Client: An exposed tryptophan stands out on the strands of this site, with a tyrosine nearby. The target is the small ribosomal subunit protein bS6 from the Microgenomates group.

Target sequence: MINTFPFVMIITMRSYELTLILNAGLDKSSQEKVLTKIKKIIDDSGGKMGKVEEWGKRQLSYPIKKQKEGVYLLLTLELEGKEAKKIEEKLKLEESVLRHLLIRKE

Starting nanobody: EVQLVESGGGLVQTGDSLRLSCAASGSTSDIPLMAWFRQAPGKQRELVARVVFEDLIEYADFAKVRFTISRDTAKQTVYLQMSSLRPEDTAVYYCAVGQSIGRYWGQGTQVTVSS

Predicted complex (target, then binder):
């Protein structure tokens, strides 16, 4: 008897790198709340947020949302590839996120 | 879709300098990550340098003293200034830009450094 599993789409989790520029006017508590929100966005997509690297406050080359400075963060993520665009759309809605760049690490 | 064209490669002598250029064309108005990679014969492609958001720059260890990455956002162009070239820098140099689903690559430009 051949016991065949149904065709199972191999759900391939990929490593991603997410660079964020946050509003520099946020205090530490508010930054943590923004990170918690981002973690929820990732978790709800079935992904996993990993290491968070703080790159510090830096001057922007041009103002973004009237801010001349931003707080740079680098996050590692594990995501299903099809979720990446959805996550980017949700990040665009976050007022405290001035810019984001989500890149698949390969 | 972004198209990338590298230029500036060639044959040079040990100790020479060379400036690579990469122009991006296509429908994108914002290219937040631009980078240079290289691949020597028989080796894996490796990062040389990248710039994120105009001012966050990362260099490979072998490049951080001798190479300088820069970009001209208005021209959608990234440059790699290479100084004190050595035969081990011989490789095809690739321009890349990053997006959420992967990277777009140029065709490569050959750099050959003779003794």
């Amino acid at each position: 008897m051949i016991n065949t599993f149904p065709f199972v789409m191999i759900i391939t989790m990929r490593s991603y790198e997410l660079t964020l520029i946050l509003n520099a006017g946020l205090d530490k508590s508010s930054q943590e709340k923004v990170l918690t929100k981002i973690k929820k966005i990732i978790d709800d997509s079935g992904g996993k947020m990993g290491k968070v690297e703080e790159w510090g406050k830096r001057q922007l080359s041009y103002p973004i949302k009237k801010q001349k400075e931003g707080v740079y963060l680098l996050l590692t993520l594990e995501l299903e590839g099809k979720e990446a665009k959805k996550i980017e759309e949700k990040l665009k809605l976050e007022e405290s996120v001035l810019r984001h760049l989500l890149i698949r690490k390969e | 879709e972004v198209q990338l064209v590298e230029s500036g490669g060639g044959l040079v002598q040990t100790g020479d300098s060379l400036r690579l250029s990469c122009a991006a064309s296509g429908s994108t108005s914002d290219i937040p990550l631009m980078a240079w990679f290289r691949q020597a014969p028989g080796k894996q492609r490796e990062l040389v340098a990248r710039v994120v958001f105009e001012d966050l720059i990362e260099y490979a260890d072998f490049a951080k003293v001798r190479f300088t990455i820069s970009r001209d956002t208005a021209k959608q162009t990234v440059y790699l200034q290479m100084s004190s070239l050595r035969p081990e820098d011989t490789a095809v140099y690739y321009c890349a830009v990053g997006q959420s689903i992967g990277r777009y690559w140029g065709q490569g430009t050959q750099v050959t450094v003779s003794s």

How does the nanobody sit on it?

Consultant: Every structure and verdict here is computed, and none has been checked by experiment. Numbering runs sequentially along each chain, not by an antibody scheme. CDR2 covers the tryptophan, target W55, along with T19, I21 and Y72. CDR1 rests on target L101, and CDR3 reaches helix residue E88.

Client: What does G102R do in the binder's CDR3?

Consultant: It is predicted to be advantageous, and this mutant becomes the parent. Glycine has no steady contact, while arginine grazes target I103. Binder S100 gains a hydrogen bond to target K85, and binder I101 a backbone bond to target R104, so replacing flexible glycine may steady the loop.

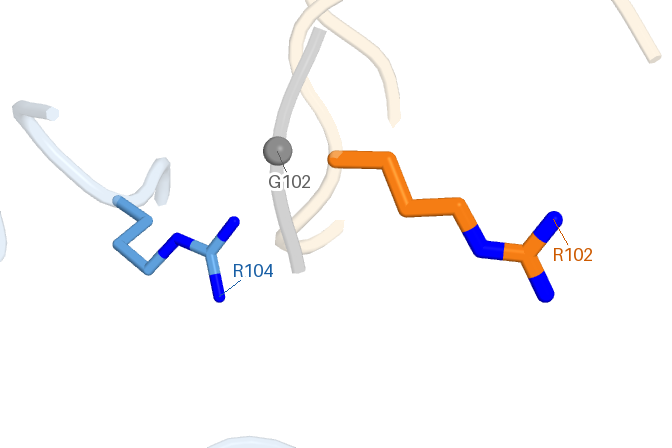
G102R near target R104, with the old side chain gray, the new one orange and target residues blue. Here and below, any dashes link polar atoms that lie close in one sampled model; the text follows the consensus of the predictions, so the two can differ.

Client: And I101L, next door?

Consultant: The substitution is predicted to be tolerated, with no gain, so the parent stays. Leucine, like isoleucine, lies against target A84, K85, E88 and L102. The backbone bond to target R104 goes, but contacts form elsewhere, including binder L33 against target I103.

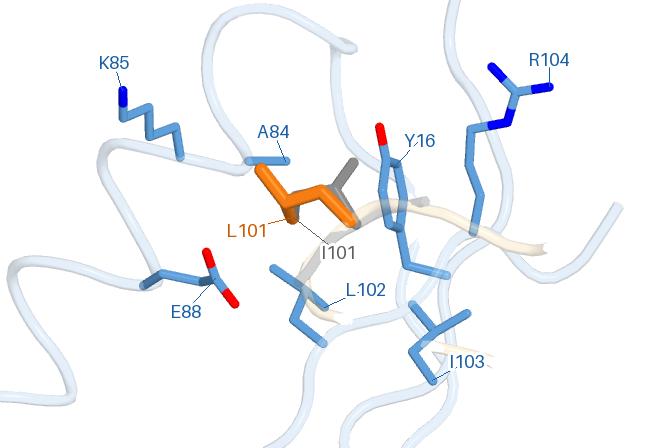
I101L among target Y16, A84, K85, E88, L102, I103 and R104.

Client: What about T28N in CDR1?

Consultant: The calculation is indifferent, and it is not kept. Neither polar side chain makes a lasting contact with the target.

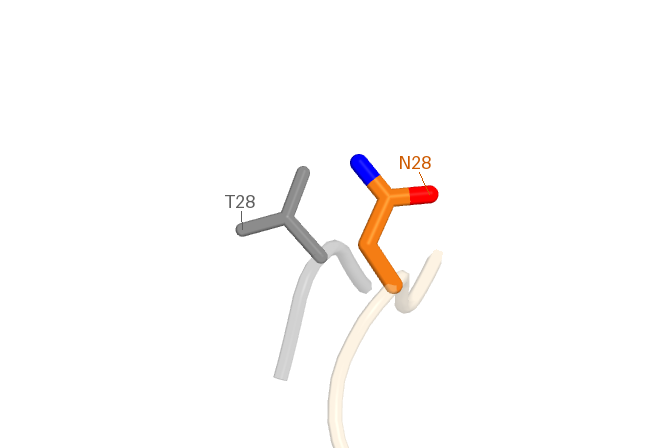
T28N, with no target residue close enough to draw.

Client: Further along that loop, P32M?

Consultant: It is predicted to be tolerated, and proline stays. Both side chains rest on target L101, so either nonpolar shape seems to serve.

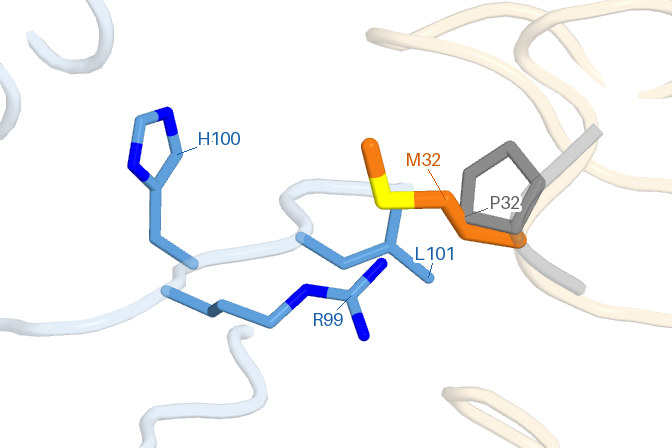
P32M beside target R99, H100 and L101.

Client: How does R103M in CDR3 fare?

Consultant: The calculation favors it, giving a new parent. Arginine and methionine both lean on target I103, and binder D30 regains a salt bridge to target R99. Methionine plausibly suits a hydrophobic neighbor better, since it offers a long chain without a charge.

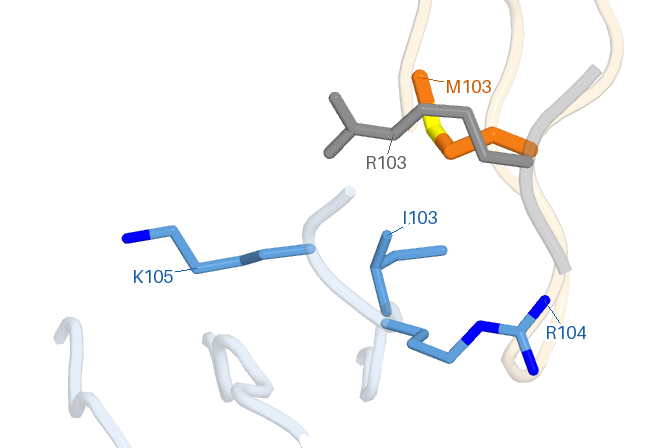
R103M beside target I103, R104 and K105.

Client: What happens with D55V in CDR2?

Consultant: This is predicted to be neutral, so it is not carried forward. Aspartate hydrogen bonds to target Y72, whereas valine nestles against it, and binder E54 picks up target S61. Tyrosine can accept either kind of partner.

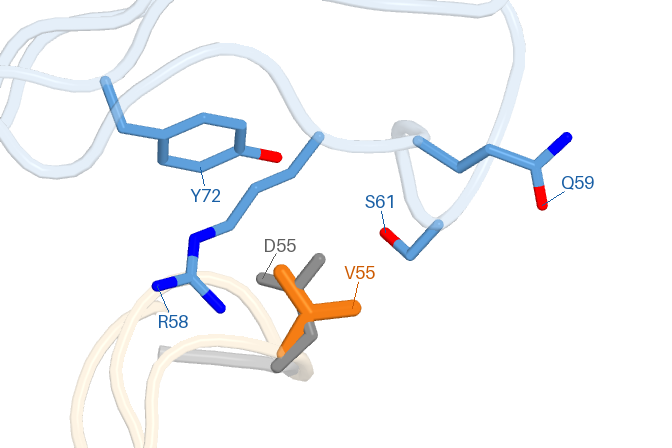
D55V near target R58, Q59, S61 and Y72.

Client: Suppose V52A, F53D and R102E come together?

Consultant: That mutant is predicted to be severely damaging and is dropped. In the parent, binder V52 touches target T19, F53 spreads over T19, I21, Y72, R99, H100 and L101, and R102 sits near the like-charged R104. The mutant cannot be placed reliably on the target. Swapping an aromatic ring for a charge on a largely nonpolar patch is a likely cause, but no substitution is isolated.

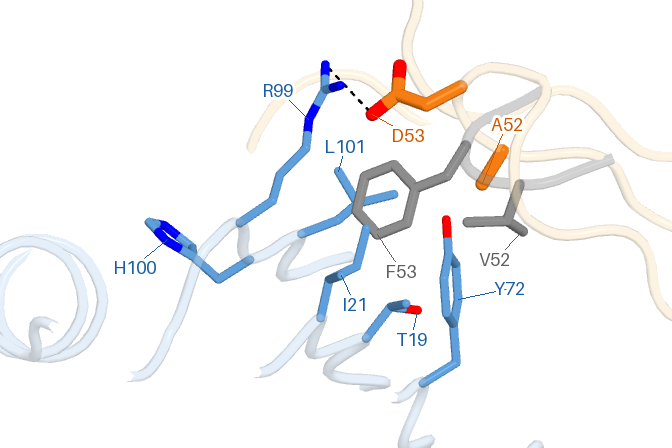
F53D and V52A with target T19, I21, Y72, R99, H100 and L101.

Client: What of R50Y in CDR2?

Consultant: It is strongly disfavored by the calculation, so arginine stays. The salt bridge to target E17 disappears, tyrosine only skims target W55, and binder L33 loses target L101. The charge pair probably helps position the neighboring loops.

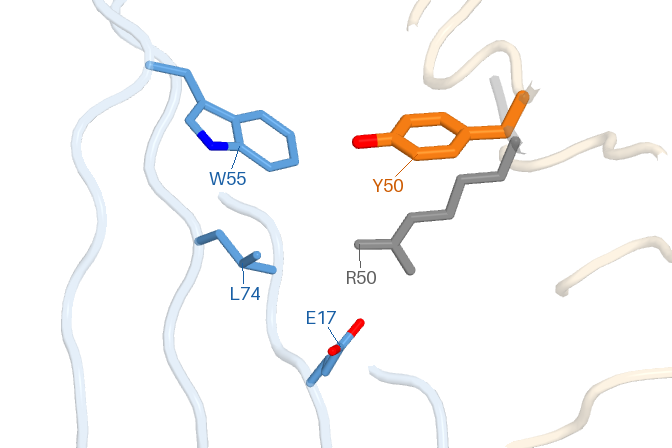
R50Y near target E17, W55 and L74.

Client: Back in CDR3, I101G?

Consultant: The substitution is predicted to be very damaging and is set aside. Glycine keeps the backbone bond to target L102, but loses the one to R104 and the side-chain contacts with A84, E88 and L102. Since leucine is tolerated, hydrophobic bulk between helix and strand seems to be the requirement.

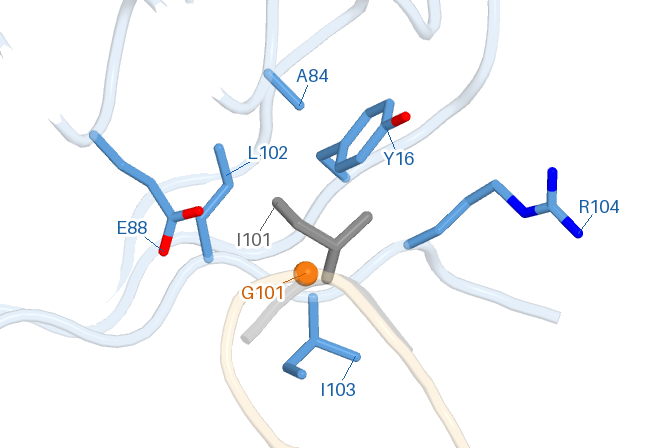
I101G among target Y16, A84, E88, L102, I103 and R104.

Client: And S100Y, just before it?

Consultant: The calculation disfavors it, and serine remains. Serine hydrogen bonds to target E88, while tyrosine finds no stable partner and binder I101 slips off target L102. The large ring may fit poorly beside the helix.

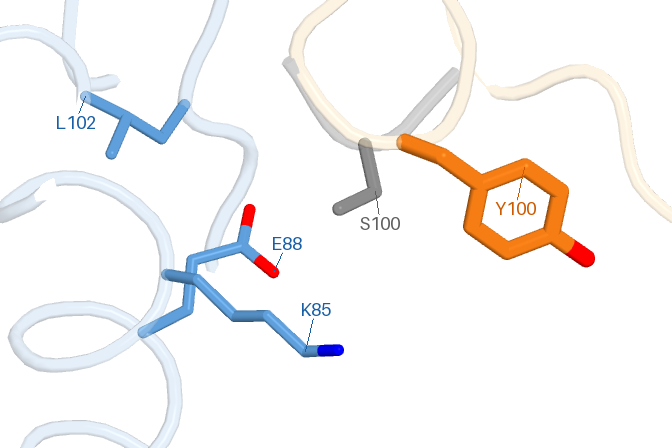
S100Y near target K85, E88 and L102.

Client: What does D30L do in CDR1?

Consultant: It is predicted to be tolerated, leaving the parent as it is. The salt bridge to target R99 gives way to a glancing contact, which suggests this charge pair contributes little.

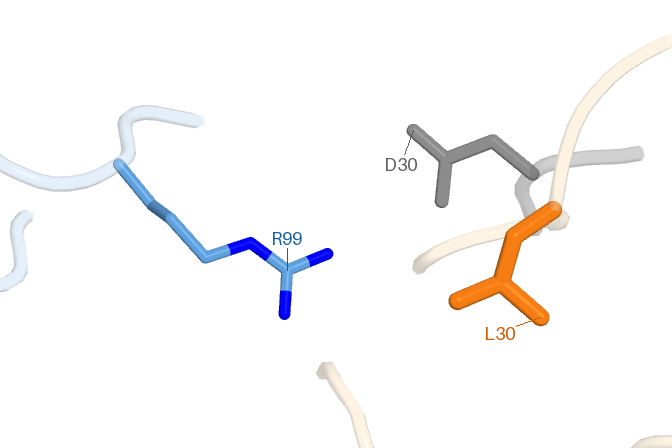
D30L beside target R99.

Client: How about L33V in the same loop?

Consultant: The calculation disfavors it heavily, so leucine is retained. Valine still meets target L101 and adds I103, but binder V52 loses target T19 and binder I101 loses target L102. The local contacts do not explain so large a drop, though a shorter, branched side chain may shift how the loops sit.

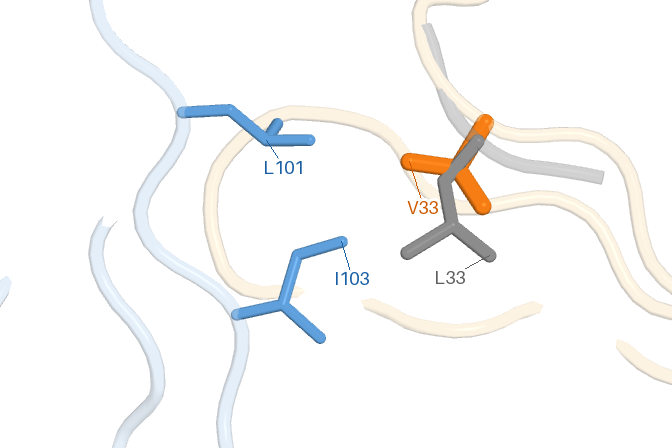
L33V beside target L101 and I103.

Client: What about F53Y in CDR2?

Consultant: That is predicted to be damaging, and phenylalanine stays. Tyrosine keeps target I21, R99 and L101 and hydrogen bonds to the H100 backbone, but gives up T19 and Y72. Binder D30 also loses its salt bridge. Accommodating the hydroxyl probably moves the ring from its best seat.

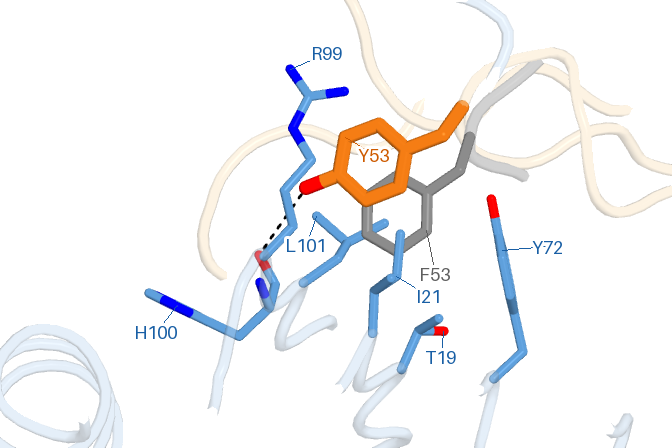
F53Y among target T19, I21, Y72, R99, H100 and L101.

Client: And I57V, also in CDR2?

Consultant: The prediction hardly moves, so the parent stands. Isoleucine only brushes target W55, and valine makes no steady contact, so there seems little to lose.

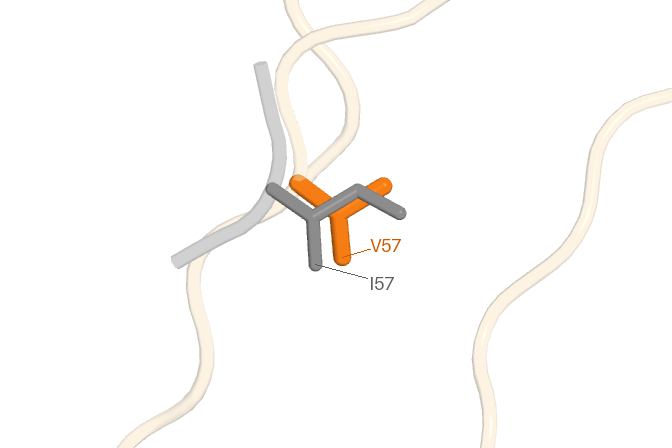
I57V, with no target residue close enough to draw.

Client: What do V52I and E58Q in CDR2 do along with Q99Y in CDR3?

Consultant: Together they are predicted to be advantageous, and the mutant becomes the parent. Binder I52 keeps valine's contact with target T19, Q58 settles against target W55 where glutamate had no steady partner, and Y99 just grazes target I103. Binder I101 gains target Y16 but loses L102, and binder S100 loses its bond to target E88. Removing a negative charge near target E53 may help, but the credit cannot be divided.

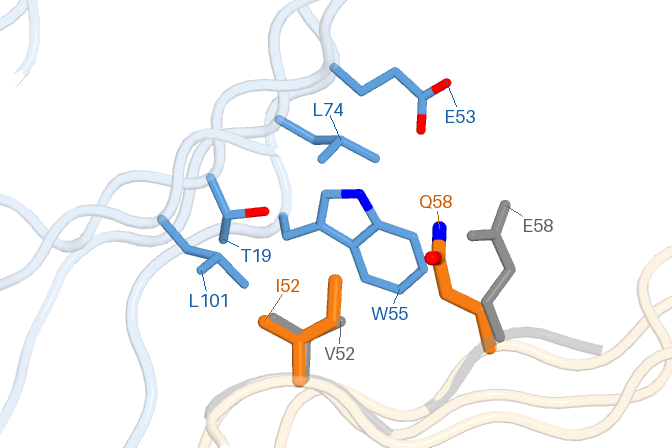
V52I and E58Q with target T19, E53, W55, L74 and L101.

Client: How do P32M, E54M and L56Q fare together?

Consultant: The combination is disfavored by the calculation and is not kept. Binder M32 adds target R99 to L101, while M54 gives up glutamate's salt bridge to R99. Binder Q56 stays against target W55 and Y72 and hydrogen bonds to R58, but binder I101 loses target Y16 and K85. P32M alone is tolerated in an earlier parent, which casts suspicion on the other substitutions without separating them. A polar amide may suit those aromatic rings less well than leucine.

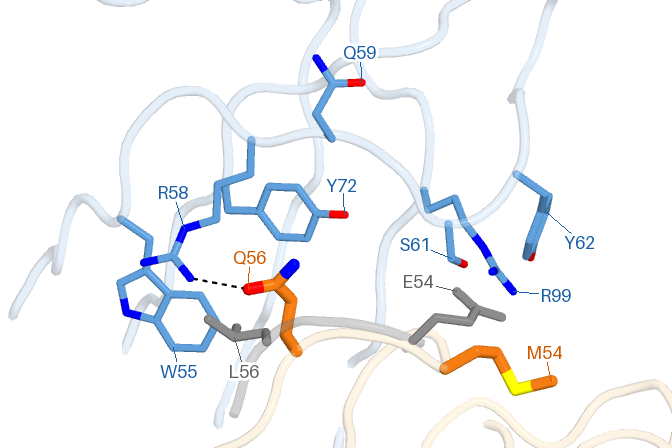
L56Q and E54M near target W55, R58, Q59, S61, Y62, Y72 and R99.

Client: And E54D by itself?

Consultant: It is predicted to be tolerated, with no improvement, so glutamate stays. The shorter aspartate loses the salt bridge to target R99 and only skims S61, while binder D55 gains a hydrogen bond to the S61 backbone. That bridge appears dispensable, at least with this compensation.

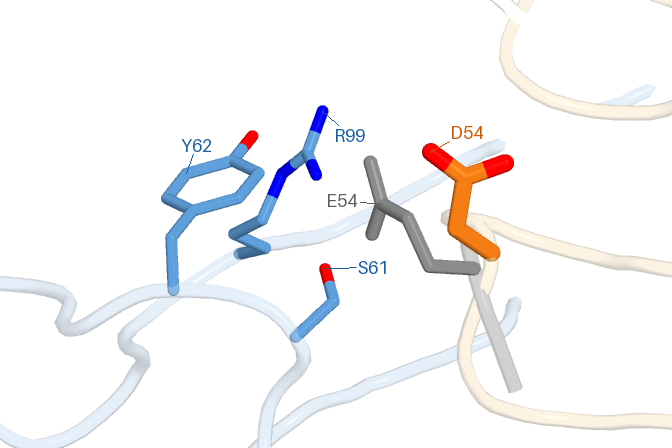
E54D near target S61, Y62 and R99.

Client: Which design comes out best overall?

Consultant: The one carrying V52I, E58Q, Q99Y, G102R and R103M. It is strongly favored over the start, and its interface is predicted with confidence. In that model the framework contributes too, with binder R45 and W105 engaging target E106.

Final sequence: EVQLVESGGGLVQTGDSLRLSCAASGSTSDIPLMAWFRQAPGKQRELVARVIFEDLIQYADFAKVRFTISRDTAKQTVYLQMSSLRPEDTAVYYCAVGYSIRMYWGQGTQVTVSS

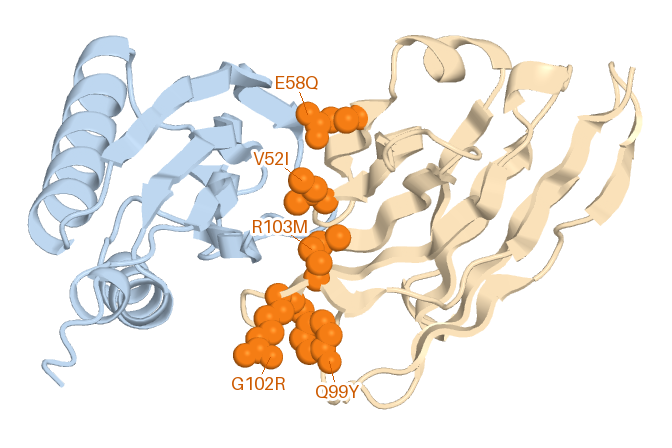
The final complex, with the target pale blue, the binder pale orange and side chains that differ from the start as orange spheres.

Client: So what does this target want from a binder?

Consultant: The predictions favor hydrophobic cover of the strands, held in place by a charge pair. That means phenylalanine at binder 53 over target T19, I21 and L101, leucine at 33 against target L101, and arginine at 50 paired with target E17. In CDR3, they favor isoleucine or leucine at 101 against the target helix, serine over tyrosine at 100, arginine over glycine at 102, and methionine over arginine at 103, beside target I103. Binder I52, Q58 and Y99 are supported only as a set.

Binder positions 28, 30, 32, 54, 55 and 57 each accept the single substitution tried, and the salt bridges to target R99 look individually expendable. The calculation argues against shrinking binder 33 or 101, removing the charge at 50, or adding a hydroxyl to the ring at 53, even when a new contact comes in exchange.